# Shaping a nanobody against a luciferase domain-containing protein

The target was a luciferase domain-containing protein from Streptosporangiaceae.

Target sequence: MLSRWRPVRDDSNMAVRAHTSDRSTEGVANVAAQLVRWPDLALKRTRRGLGFRSGGREIVRMPGDHTAELLLTTAVIDRWARVLTDCRRVTPGRDAGWVTMTIEGKADADLFLSLVSVAIKVNQASR

Starting nanobody, numbered sequentially along the chain: QVQLQESGGGLVQAGGSLRLSCAASGNIYRIGIMGWYRQAPGKEREFVAAILPGGTTSYADSVKGRFTISRDNAKNTVYLQMNSLKPEDTAVYYCASALGLYWGQGTQVTVSS

Backbone model:
């Protein structure tokens, strides 16, 4: 439950939709190509698309060409809700502890890659 | 894998300015959201400012309009320009990366009245 964290807008990906020539058609493919090089992650193809596992746990899902999901955990989401809300690029996922991004260019890709780094650490630290 | 090096703290009179710097090194492909936090004696660490890779910023209400966070991506360095300093800004200021997974050692800022 993401009760302490709310997206800035109901249609944040629609509101920040780019109309410029730099609207990326790369989507999640460029992010995935980078993530396969990370030693902490294992690529897994699933019925719903590409996934990435850290320590046997799926933490990244790519269900579409421009949609990526990430397991940040409820603790991280709650602690950093102010920053995440202000960025307007990250929305609550369907499952507890998950967030969703629509990736529409280099800035989105860079942000998502940095959040994956967080997700690796916080999911490895469970004891 | 990420090392953070802070600089720029010191003693300043109320109304003065300081600029803090935080240089990041190590596995820089994992450096993303960077920020500043502060801790005054007897208080919990509190958020000051953050900046995302795309340049979007976030500020605590207590510093809005007085502090400006910026980043130089070529140098992997984040700055906190602090203007119109008040005695209540006195604290140890910490650079943080990756939503608090990596912290610097802290730099003391003391604002005298």

Every structure described here, and every gain or loss, was computed rather than measured.

## 1. A98V + L99F

The starting nanobody was the first reference. In its CDR3, A98 grazed target V118, while L99 lay against target W80, L115 and V118 and made a backbone hydrogen bond to W80. The candidate ranked lower. It could not be placed reliably on the target, so crowding by the larger side chains was only a possible explanation.

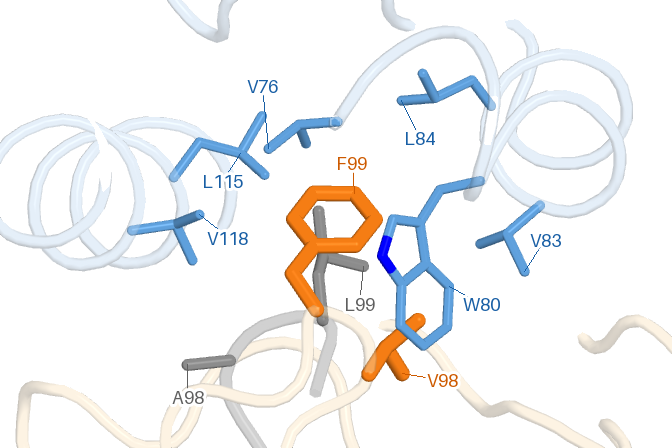
A98V + L99F near target W80, L115 and V118, with old side chains gray, new ones orange and target residues blue. Here and below, any dashes link polar atoms that lie close in one sampled model; the description keeps to bonds found in a majority of the models.

## 2. L52W + L101D

L52 in CDR2 rested on target C87 and L111, and L101 in CDR3 on target V118 and K121. The modelled interaction became much weaker, and no dependable pose emerged. Tryptophan may have been too bulky, or aspartate too costly to strip of water beside a valine.

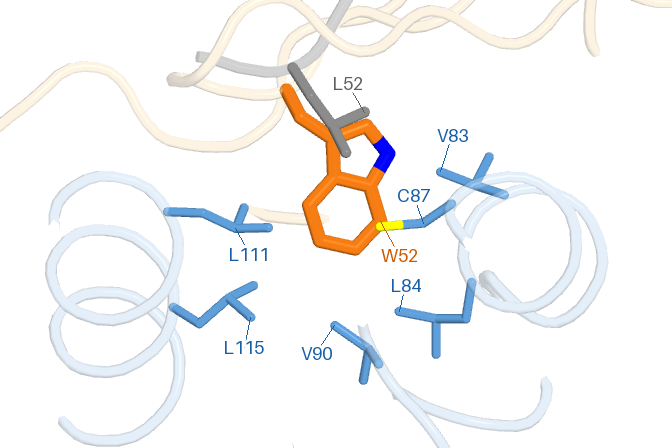
L52W with target V83, C87 and L111.

## 3. R30L + A98W

R30 in CDR1 touched target W38 and S117 and formed a salt bridge with D40; binder A98 just reached target V118. This pair ranked far lower. The binding geometry was uncertain, leaving the lost charge pair and an oversized ring at position 98 as plausible causes.

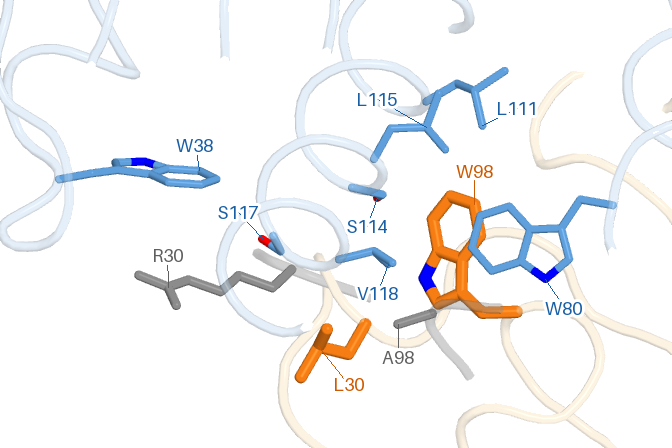
R30L + A98W among target W38, S117 and V118.

## 4. T56G + L99G

T56 in CDR2 brushed target D86 and C87, while binder L99 covered target W80, L115 and V118. The predicted interaction weakened. G99 made backbone hydrogen bonds to target R79 and W80, and binder I33 and A50 replaced Y37 against W80. These adjustments probably could not make up for the missing leucine side chain.

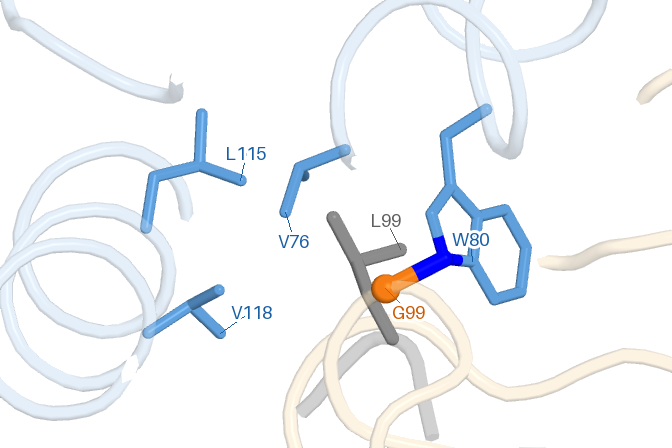
L99G beside target W80, L115 and V118.

## 5. I33M + S58R

I33 in CDR1 contacted target V83 and L111, and S58 in CDR2 hydrogen-bonded to target D86. The candidate fell below the reference. M33 kept only V83, and R58 bonded to the backbone of D86 without forming a salt bridge. Binder Y59 also lost its backbone hydrogen bond to target R82, suggesting that the longer side chains disturbed the fit.

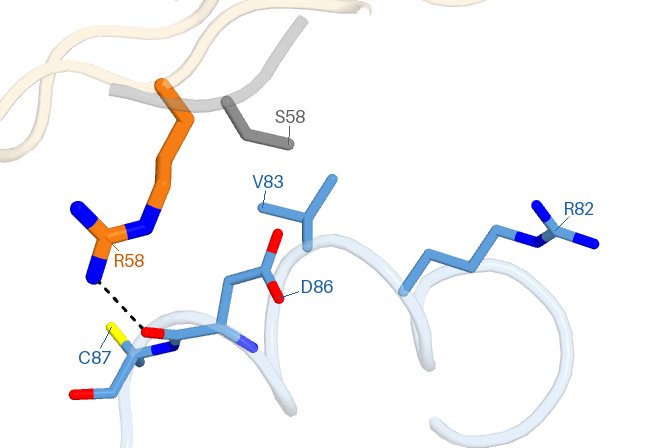
S58R near target R82, V83 and D86.

## 6. G55D + A98N

G55 in CDR2 had no steady partner, and binder A98 lightly touched target V118. The modelled interaction grew much stronger, making this the new reference. N98 hydrogen-bonded to target S117 and packed against V118. In CDR1, G32 gained a backbone hydrogen bond to target S114, and I33 traded target V83 for S114 and L115. Closer seating along this helix may explain the gain, although D55, despite lacking a steady contact, could have contributed.

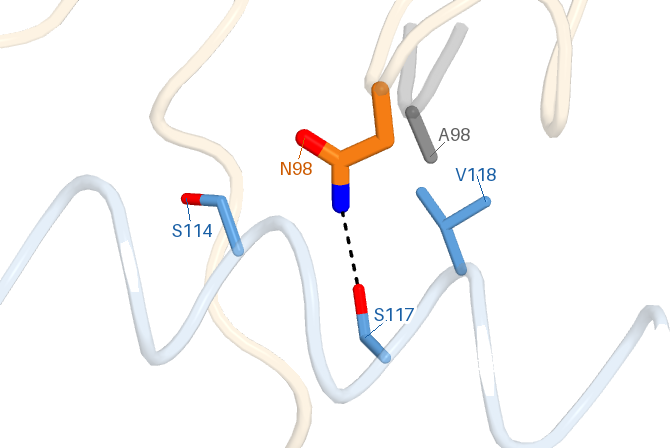
A98N with target S114, S117 and V118.

## 7. Y29F + N98G

Y29 in CDR1 skimmed target W38, while binder N98 engaged target S117 and V118. The result was a lower rank. F29 had no lasting contact, G98 scarcely reached V118, and binder G32 and I33 let go of target S114. Removing the side chain at 98 may have loosened the neighbouring loop too.

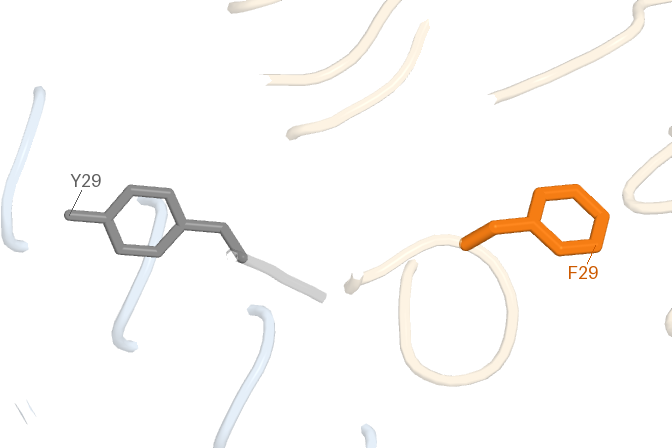
Y29F, with the old binder laid onto the new pose and no target residue close enough to draw.

## 8. P53L + G54Y

In CDR2, P53 sat against target A107, D110 and L111, and G54 grazed A107. The computed interaction was weaker. Y54 packed against A107 and hydrogen-bonded to D110, but L53 retained only D110, and binder G32 lost its bond to target S114. Proline and glycine may have supported a loop shape worth more than the added contacts.

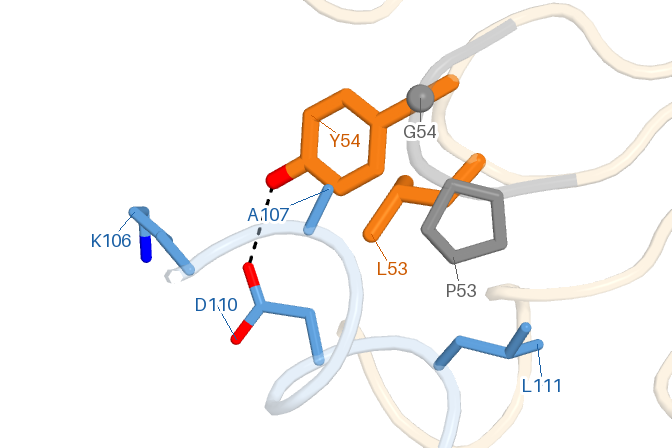
P53L + G54Y beside target A107, D110 and L111.

## 9. R30K + N98H

Binder R30 now only brushed target S114 and S117, whereas N98 bonded to S117 and leaned on target V118. These swaps ranked lower. K30 found target L113, but H98 made only glancing contacts, and the bond from binder G32 to S114 disappeared. The histidine ring apparently could not reproduce the hydrogen-bond geometry of asparagine.

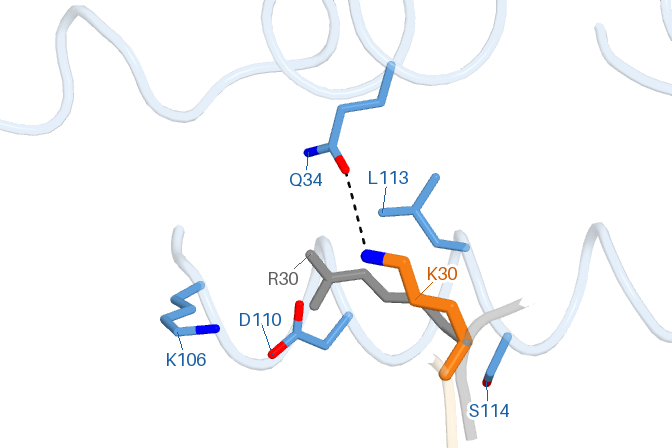
R30K near target D110, L113 and S114.

## 10. Y29N + G54F

Both binder residues had marginal contacts, Y29 with target W38 and G54 with target A107. The candidate dropped far below the reference. With no trustworthy pose, contacts could not explain why, although this was another loss involving an aromatic ring in place of the flexible G54.

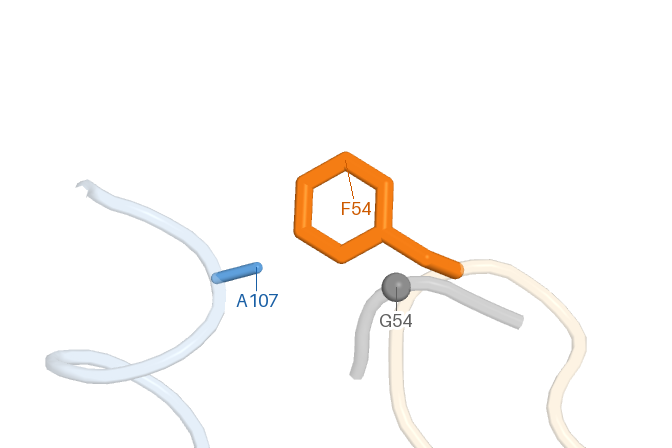
G54F beside target A107.

## 11. A50S + P53A

In CDR2, A50 lay on target V83, and P53 on target A107, D110 and L111. Predicted binding weakened. S50 hardly touched V83, while A53 kept A107 and added a backbone hydrogen bond to target R89. Binder L52 lost target L111, and T56 lost target C87, so reduced nonpolar packing was the likely cost.

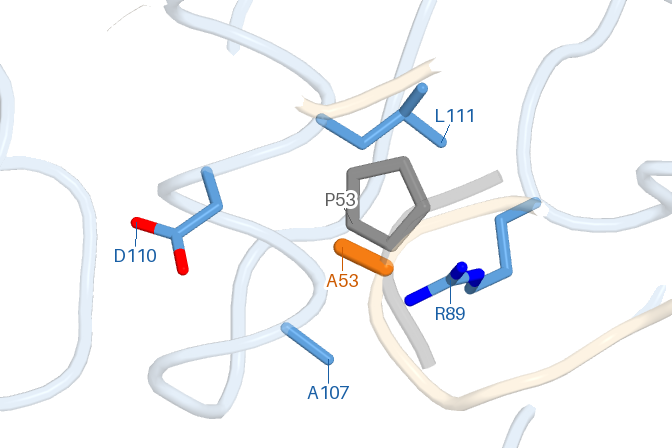
P53A with target R89, A107, D110 and L111.

## 12. P53L + T56P

Binder P53 spanned target A107, D110 and L111, and T56 rested on target C87. The modelled interaction weakened sharply. L53 kept D110 and made a backbone hydrogen bond to target R89, while P56 merely skimmed C87 and R89. Removing one proline and inserting another probably distorted CDR2.

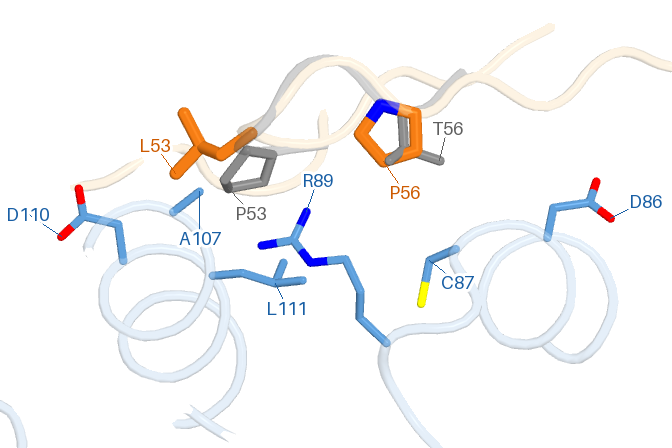
P53L + T56P among target C87, R89, D110 and L111.

## 13. G32N + P53N

Binder G32 had a backbone hydrogen bond to target S114, and P53 covered target A107, D110 and L111. A far lower rank followed. N32 touched L111, but N53 had no steady partner, and binder I33 lost target S114 and L115. Given the other replacements of P53, losing the proline seemed the likelier cause.

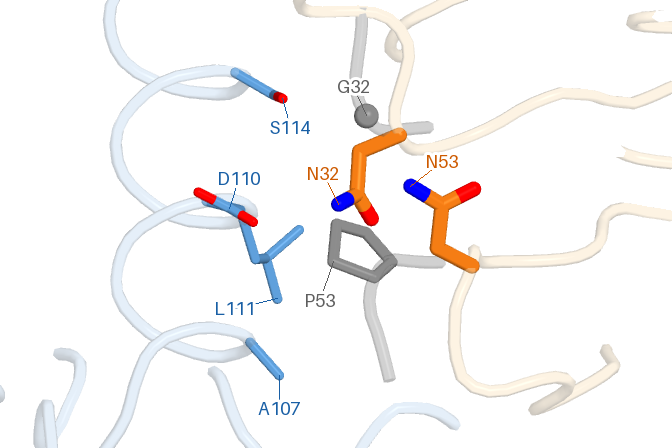
G32N + P53N near target A107, D110, L111 and S114.

## 14. I33S + L99V

Binder I33 nestled against target L111, S114 and L115, while L99 held target W80 through packing and a backbone hydrogen bond. The candidate ranked lower. S33 touched only W80, and V99 met target V76 and W80 without that bond. Both shorter side chains probably covered the hydrophobic surface less well.

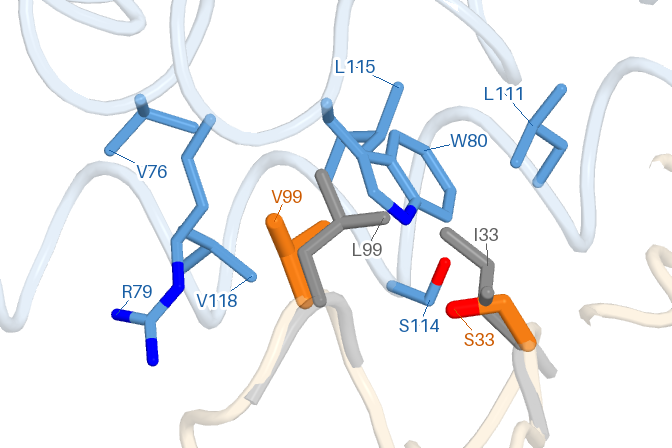
I33S + L99V with target V76, W80, L111 and L115.

## 15. G32N + N98A

Binder G32 bonded through the backbone to target S114; N98 bonded to target S117 and lay against V118. The predicted interaction strengthened, and this candidate became the reference. N32 hydrogen-bonded to S114, while A98 only grazed V118. Binder Y29 gained target L113 and a backbone hydrogen bond to S114, although R30 came near the like-charged target K121. Better CDR1 contacts plausibly outweighed the lost bond to S117.

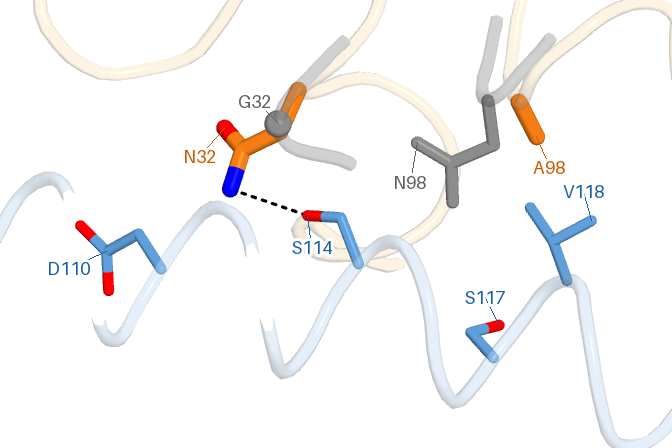
G32N + N98A beside target S114, S117 and V118.

## 16. G54M + A98F

Binder G54 and A98 lightly touched target A107 and V118, respectively. The pair ranked much lower. M54 packed against A107 and F98 against target S117 and V118, but binder I33 lost target L111 and L115. The added bulk may have propped the binder away from these leucines.

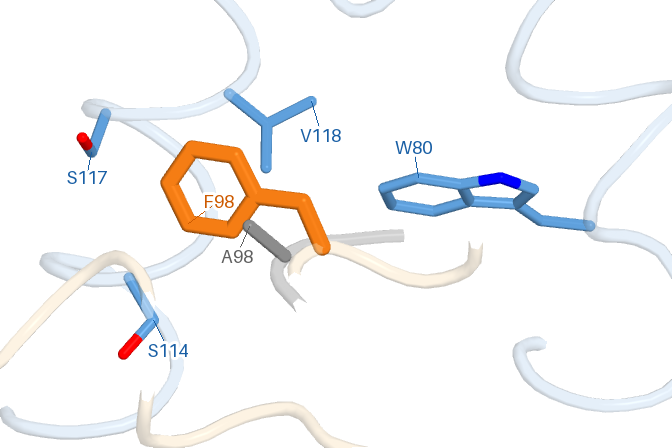
A98F near target W80, S117 and V118.

## 17. Y29K + L99Y

Binder Y29 now hydrogen-bonded to target Q34, touched W38, L113 and S114, and made a backbone bond to S114. Binder L99 lay on target W80 and V118, with its backbone bond to W80. The computed interaction became far weaker. The pose shifted, K29 found no steady partner, and Y99 met target W80 and V83 without the backbone bond. Either swap could have dislodged an anchor.

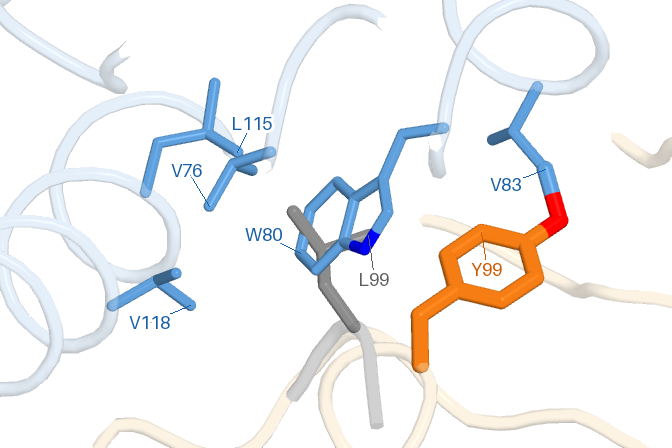
L99Y among target W80, V83 and V118.

## 18. R30D + N32L

Binder R30 sat near the positive target K121, and N32 hydrogen-bonded to target S114. The modelled interaction got stronger, and both swaps were kept. D30 hydrogen-bonded to target S117, and L32 packed against target D110. Relief of charge repulsion was a plausible reason, but it could not be separated from the effect of the new leucine.

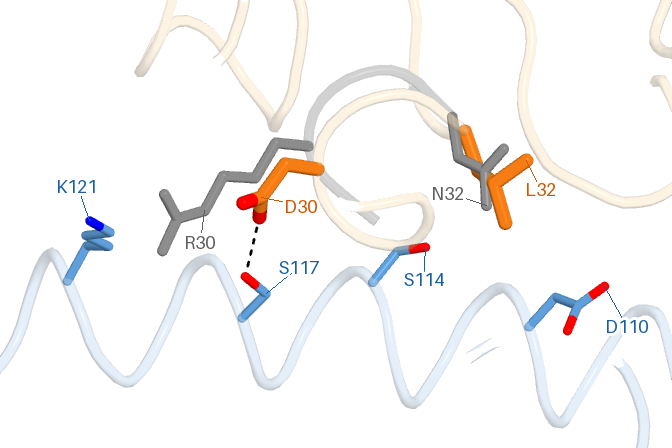
R30D + N32L with target D110, S114, S117 and K121.

## The final design and what the target favors

Candidate 18 was the best overall and ranked far above the start, from which it differed by R30D + G32L + G55D.

Final sequence: QVQLQESGGGLVQAGGSLRLSCAASGNIYDILIMGWYRQAPGKEREFVAAILPGDTTSYADSVKGRFTISRDNAKNTVYLQMNSLKPEDTAVYYCASALGLYWGQGTQVTVSS

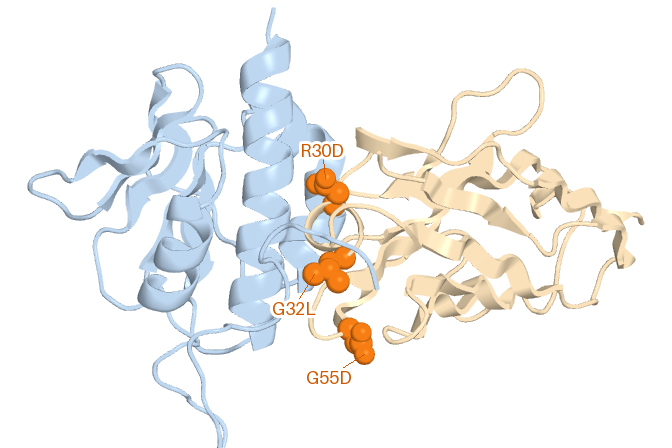
The final complex, with the target pale blue, the binder pale orange and side chains that differ from the start as orange spheres.

The predictions favored a hydrophobic centre of medium-sized aliphatic side chains: binder I33 on target L111 and L115, L52 on target V83, C87 and L111, L99 on target W80 and V118, and L101 on target V118 and K121. Binder Y37, F47 and A50 added cover over W80 or V83. At the polar edge, binder S58 bonded to target D86, and Y59 and D61 to target R82.

In CDR1, the preferred combination was tyrosine at 29 against target Q34, W38 and L113, aspartate at 30 bonding to target S117, and leucine at 32 against target D110. CDR2 fared best with P53, G54 and D55, though contacts did not explain the role of D55. Position 98 suited alanine or asparagine.

The predictions argued against rings at binder position 98, bulk at 54, and replacing Y29, I33, P53 or L99. Because swaps always came in pairs, these single-position preferences remained inferences. Across the candidates, a new contact seldom paid off when it came at the expense of existing hydrophobic packing.